# Side-chain replacements in a minibinder against an HrpB1_HrpK protein

The target is a type III secretion protein (HrpB1_HrpK) from an unclassified Rhizobacter.

Target sequence: MSPHTKDDIAQLVEEMTAAIVRQELGRAEALWFQLRDLSNVAPSALAIGAFIPILRNEPRDALHFLNTLPDDCCPDLKALCTYLLGDPIWHLEASTLADSDDPLMRSAMRHLLETSSVAS

Starting binder: MAKKKKKKKKASAVRFALKSQLKKGLVQLMALMDQLEKTDLGGVGKPMVFMMIRLYYGLLRLVEDEDDEEIAEEYEEFVEEFMEEVEE

Predicted complex (target, then binder):
């Protein structure tokens, strides 16, 4: 039972990611709904679906979704959403994460801070 | 030792199949970086790819119940190479 569920989750995530990469956002969303309907899905796997509304230029919807997740697994994605919304709190959020122990989170946040002129 | 070896072989075969599926996604994410750099999402294509890769490696770790050392090593190696390109 558990191995089939993990295999189903990995397959859906891989297919959803491929659809996101091709910017086939309707298909990516359909796959994300299938993923969401499965039990015991890790919050980080569900959080990948936040890129769908982000790529549709709907960062408020993405942020609302991320705030429903049980763990704060993706504060960097939340900061990205507040940045795209033009909410000035994004700068505090990104500055905090720019010292993260995770090198990709750190680099992503420092890039946002360097790119801040786009938000104006 | 025999119990660990048998459990590792069975878990290793399942892990290999799931790891292979997720690695296909990672290759596609790396190819996406060039596309996202061309989109006008306020110049956030690179940060988005960084975040997707971080979450994808997080998922790879969740697939590995007790043996995520290999995934952690792959993540560190990838990040070292990737950070060299980013810092240029």

All structures here are computer models, and all binding outcomes are predictions drawn from them, not measurements.

## 1. Q21Y, P47F and L55F

In binder helix 3, P47 rests against target A108 and H111, and L55 against target S44, A47 and I48. Q21, in helix 1, grazes target A10, Q11 and E14.

This variant is predicted to bind much more weakly than the starting design, which remains the reference. No reliable complex emerges. Aromatic rings may crowd sites suited to smaller side chains.

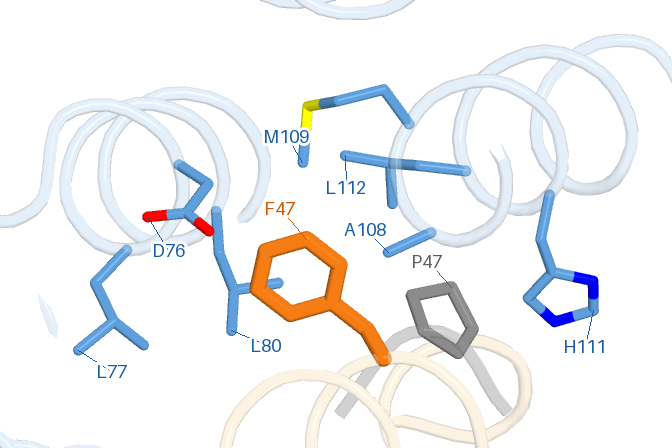
P47F beside target A108, H111 and L112, with the old side chain gray, the new one orange and target residues blue. In every panel, a dashed line is a polar contact in that particular model; the text counts only contacts that most of the models share.

## 2. K46E, M52E and L55Y

All three replacements lie in helix 3. K46 contacts target H111, M52 contacts target F51, and L55 lies against target S44, A47 and I48.

Predicted binding is weaker, and the binder's placement is uncertain. Putting a carboxylate against a phenylalanine is one plausible cost, though any of the three could contribute.

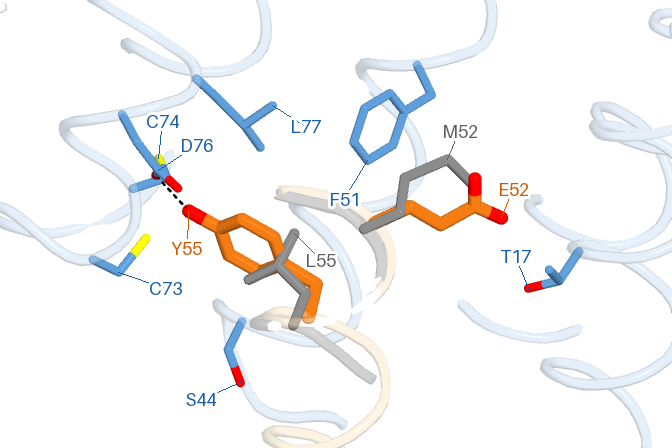
L55Y and M52E with target T17, S44, F51 and L77.

## 3. M51E, L55V and Y56N

Binder M51 sits among target D76, L77, L80 and A108. Further along helix 3, L55 meets target S44, A47 and I48, and Y56 meets target V13.

The variant is predicted to bind far more weakly and finds no dependable orientation. Glutamate would bring negative charge into a largely nonpolar pocket beside target D76, while both other replacements offer less packing surface.

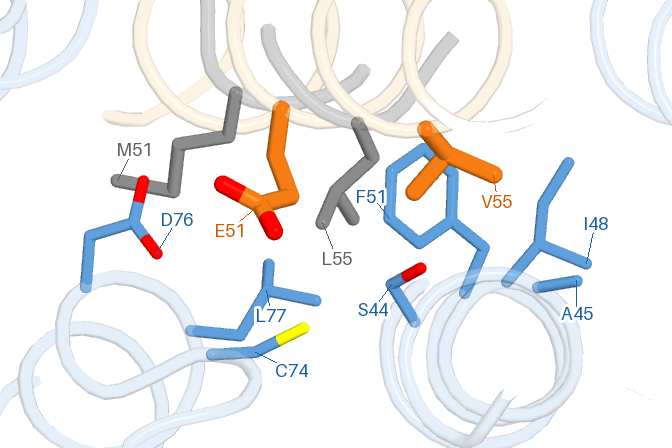
M51E and L55V near target I48, F51, D76 and L77.

## 4. K24L and V63E

Binder K24, in a loop, brushes target E14, while V63 in helix 3 brushes target K6.

The pair is predicted to bind more tightly and becomes the reference. L24 has no persistent target contact, and E63 only grazes target A10. Elsewhere, binder Q35 gains a hydrogen bond to target Q23, and binder L59 trades target V13 for S44. The replaced residues' own contacts do not explain the gain.

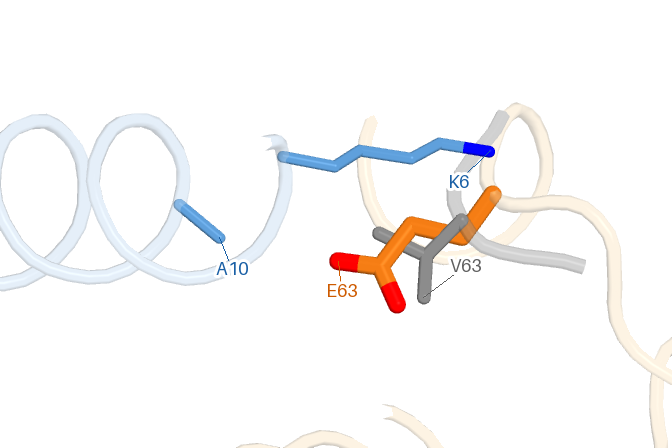
V63E with target K6 and A10.

## 5. M48I and M83I

M48, in helix 3, reaches target F51, I54, L55 and L80. M83, in helix 4, lightly touches target L104 and S107.

Predicted binding is about the same, so the reference stands. I48 retains only target F51, but I83 settles against target L104, and binder M51 now also meets target F51. Lost and gained packing may roughly cancel.

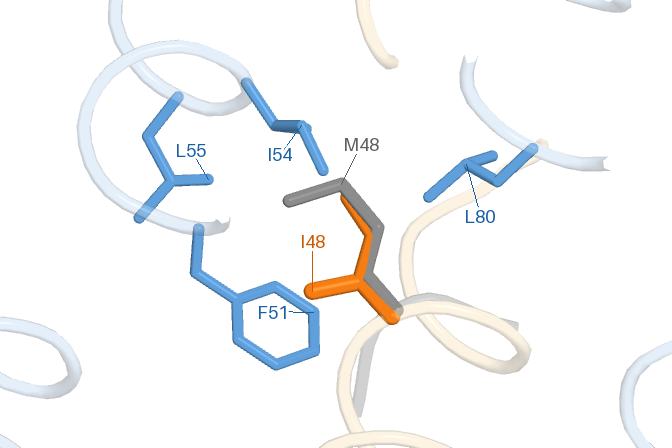
M48I among target F51, I54, L55 and L80.

## 6. M51I and M52K

Of these adjacent binder methionines, M51 fills the pocket formed by target D76, L77, L80 and A108, and M52 leans on target F51.

The variant is expected to bind much more weakly, with no trustworthy model of the complex. Isoleucine preserves nonpolar character, so the charged lysine is the likelier cause, although this pair cannot separate them.

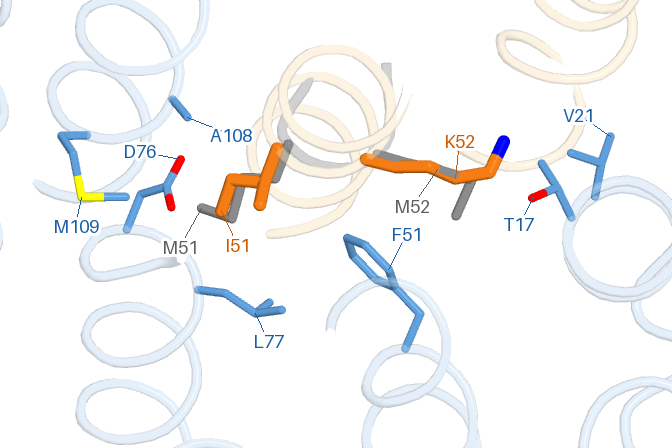
M51I and M52K with target T17, F51, D76 and L77.

## 7. M52K and V79I

Binder M52, against target F51, again becomes lysine. Its partner replacement is at V79 in helix 4, which contacts target P103 and L104.

Much weaker binding is predicted, and the orientation is again unresolved. M52K has now accompanied two different conservative replacements with the same result, suggesting that this site resists a buried charge.

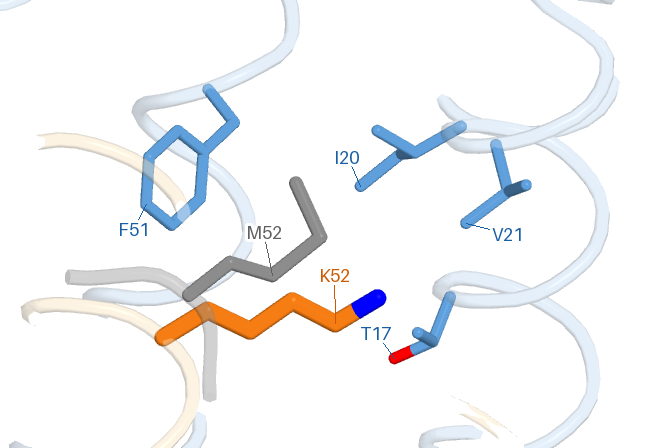
M52K near target T17, I20, V21 and F51.

## 8. M51I and L59V

Binder M51 contacts target D76, L77, L80 and A108. Two turns along the helix, L59 lies on target S44, A45 and I48.

The variant is predicted to bind about as tightly as the reference and is not retained. I51 keeps those pocket contacts and adds target F51, while V59 loses target I48. The pocket apparently accepts a branched hydrophobic residue, which further implicates M52K in variant 6.

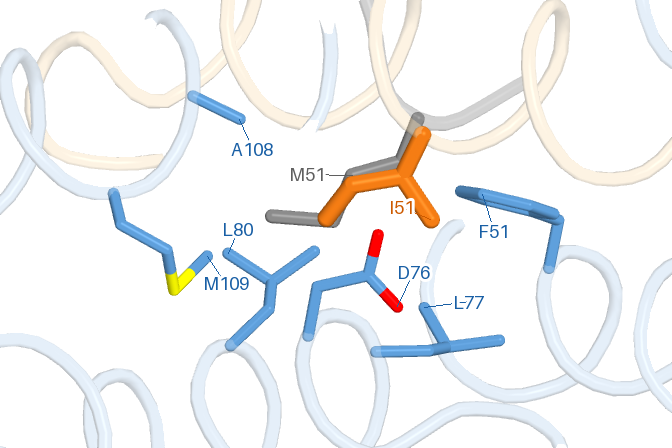
M51I surrounded by target F51, D76, L77, L80 and A108.

## 9. V14Y and L59W

V14, in binder helix 1, has no lasting contact with the target. L59 rests on target S44, A45 and I48.

Together the replacements are predicted to bind more tightly, making this variant the reference. Y14 still makes no consistent contact, whereas W59 spans target A10, V13, E14 and A45. The broad indole, bridging two target helices, is the likelier contributor, but it is not tested alone.

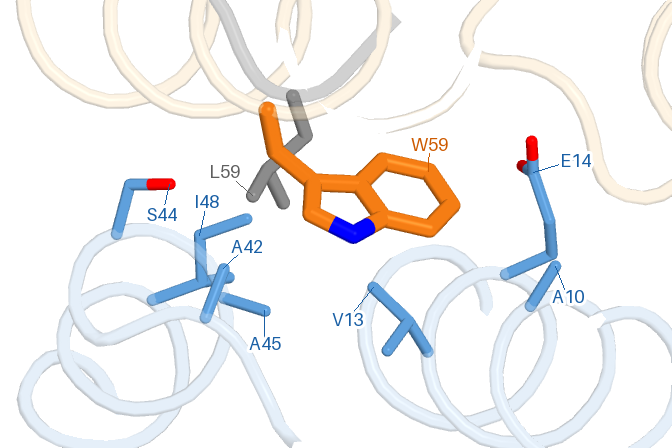
L59W with target A10, V13, E14 and A45.

## 10. A17D, L22F and Y56E

In helix 1, A17 makes no regular target contact and L22 touches target E14. Binder Y56 both packs against that glutamate and hydrogen-bonds to it.

This combination is predicted to bind more weakly. Neither D17 nor F22 holds a contact, and E56 merely skims target T17 and I48. Binder W59 also loses target E14. Exchanging a hydrogen-bond donor for a like charge probably disfavors the approach to that glutamate.

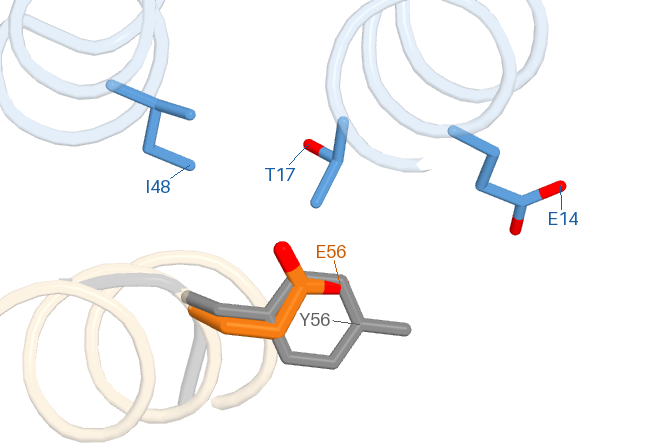
Y56E near target E14, T17 and I48.

## 11. L41F, R54L and E63Y

Binder loop residue L41 contacts target L55 and L84. In helix 3, R54 forms a salt bridge with target D76 and lies against target D102 and M105, while E63 makes a backbone hydrogen bond with target K6.

The prediction is for far weaker binding. The binder shifts, bringing F41 to target Y83 and W90 and Y63 to target D7 and A10. Binder G43 loses its backbone hydrogen bond to target H111. L54 still touches target D76 but cannot pair with its charge, a likely penalty, though the shift obscures individual effects.

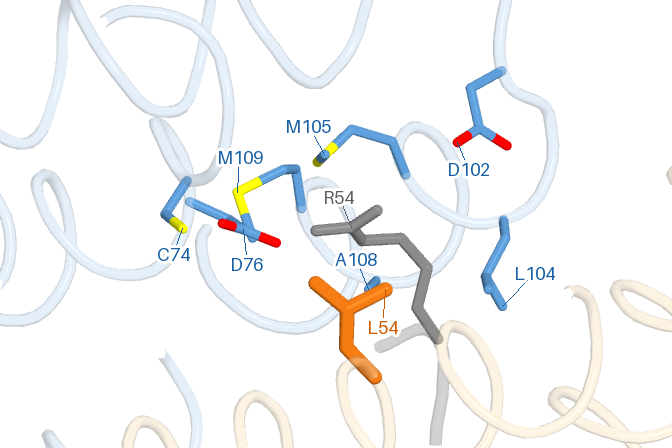
R54L among target D76, D102, L104 and A108.

## 12. L24K, L36V and M52Q

Binder L24 now rests on target T17. L36, in helix 2, grazes target Q23 and L55, and M52 contacts target F51.

The variant is expected to bind more weakly. K24 and V36 make no stable contacts, and the hydrogen bond from binder Q35 to target Q23 disappears. Q52 still meets target F51, but even an uncharged amide may be too polar here. The reversal at position 24 could also contribute.

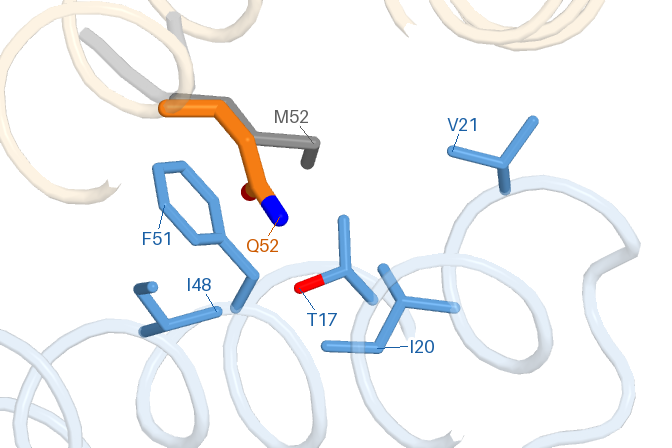
M52Q with target T17, I20 and F51.

## 13. Q21K and M52K

Binder Q21 has no sustained target contact in the reference, while M52 lies against target F51.

With both lysines, the design is predicted to bind much more weakly. K21 just reaches target E14, and K52 lies against target T17 and F51. Binder G43 switches its backbone hydrogen bond from target H111 to T115. As in the other M52K variants, the likely cost is removing water from a charge that gains no acidic partner.

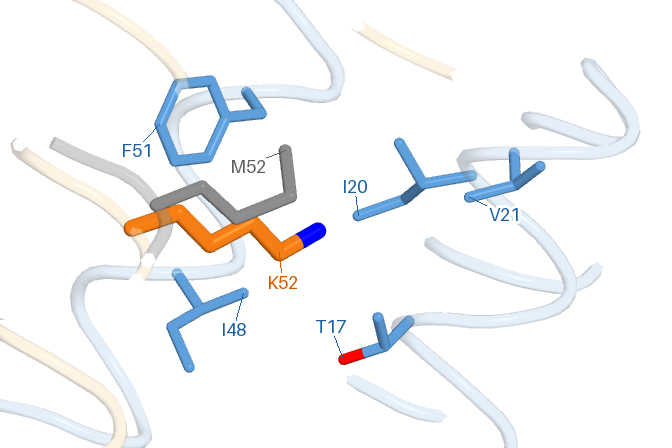
M52K beside target T17, I20 and F51.

## 14. L32Y, L36W and Y56N

In helix 2, L32 contacts target V21 and Q23, and L36 lightly touches target Q23 and L55. Binder Y56 hydrogen-bonds to target E14.

Weaker binding is predicted. Y32 meets target V21 and R22, W36 presses on target Q23 and L55, and N56 hydrogen-bonds to target T17 instead. Hydrogen bonds from binder Q35 to target Q23 and binder G43 to target H111 are lost. The added bulk may unsettle the fit, and asparagine lacks tyrosine's reach.

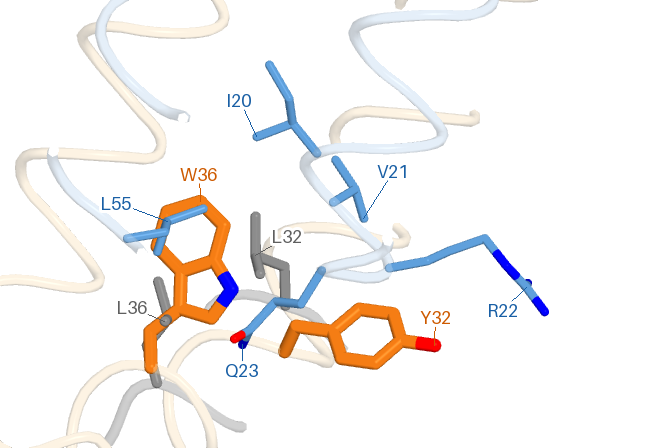
L32Y and L36W with target V21, R22, Q23 and L55.

## 15. L22D and L60Y

Binder L22 lies against target E14, whereas L60, in helix 3, has no steady partner on the target.

The variant is predicted to bind more weakly. Neither new residue maintains a target contact. Both phenylalanine and aspartate at position 22 have now lost leucine's contact, so that packing may matter, although an effect of L60Y cannot be excluded.

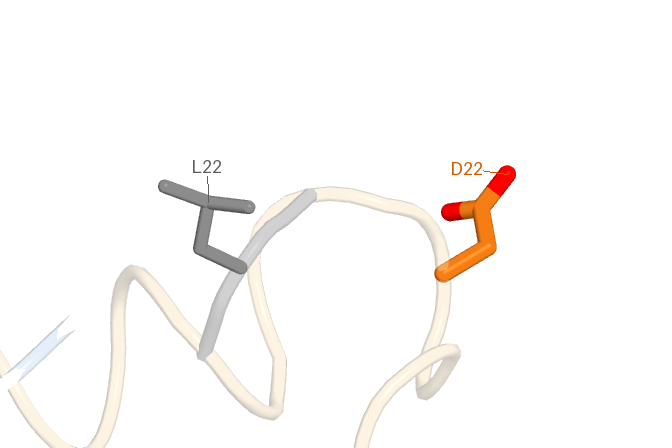
L22D, with the old binder laid onto the new pose and no target residue close enough to draw.

## 16. Q28E, G45A and M48I

Q28, in helix 2, grazes target V21. In helix 3, G45 has no persistent target contact, and M48 touches target F51, I54, L55 and L80.

This variant is predicted to bind more tightly and becomes the reference. E28 forms a salt bridge with target R22, I48 keeps target F51 and I54, and A45 adds no steady contact. Since M48I accompanied little change in variant 5, the salt bridge or alanine's stabilization of the helix seems a likelier explanation. Neither is isolated.

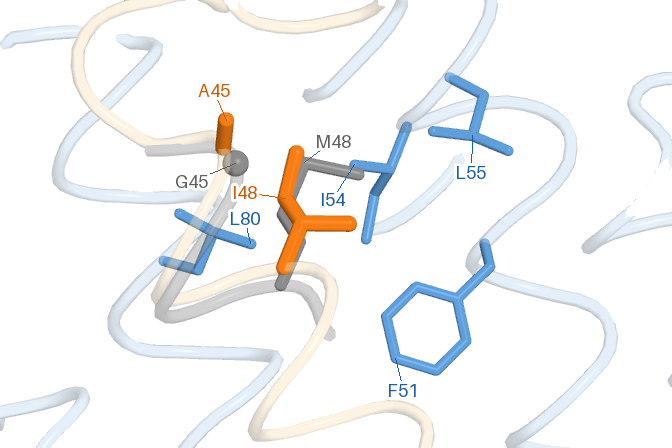
M48I and G45A with target F51, I54, L55 and L80.

## The final design and what the target favors

Variant 16 is the best design overall, carrying V14Y, K24L, Q28E, G45A, M48I, L59W and V63E. Its interface is modelled with confidence, and it is predicted to bind much more tightly than the starting binder.

Final binder: MAKKKKKKKKASAYRFALKSQLKLGLVELMALMDQLEKTDLGGVAKPIVFMMIRLYYGWLRLEEDEDDEEIAEEYEEFVEEFMEEVEE

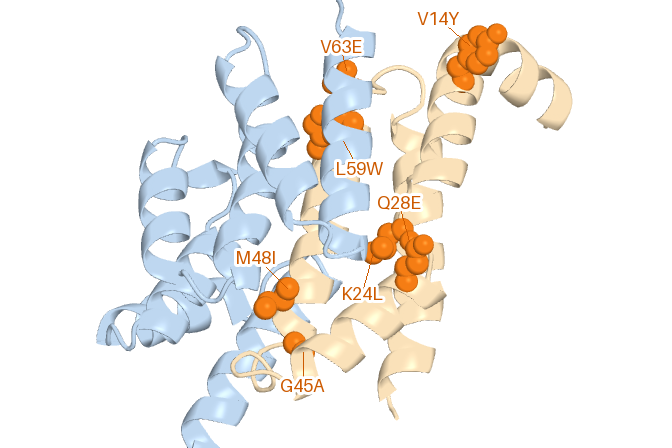
The whole final complex, with the target pale blue, the binder pale orange and side chains that differ from the start as orange spheres.

The predictions favor a hydrophobic face on binder helix 3. Methionine or isoleucine suits positions 48 and 51, and methionine suits position 52, all gathered around target F51. Binder P47 and F50 cover target A108, while L55 fits against target A47 and I48. At position 59, a broad tryptophan reaching target A10, V13 and A45 appears useful.

Around this core, the models favor complementary polar partners: arginine at binder position 54 for target D76, tyrosine at 56 for target E14, and glutamate at 28 for target R22. Hydrogen bonds from binder Q35 to target Q23 and from the binder G43 backbone to target H111 also appear worth preserving.

The clearest thing to avoid is a charged or polar residue at binder position 52, especially lysine. More tentatively, because the replacements come in groups, the predictions disfavor an acid at 51, aromatic bulk at 32, 36, 41 or 47, and the loss of L22, R54, L55 or Y56.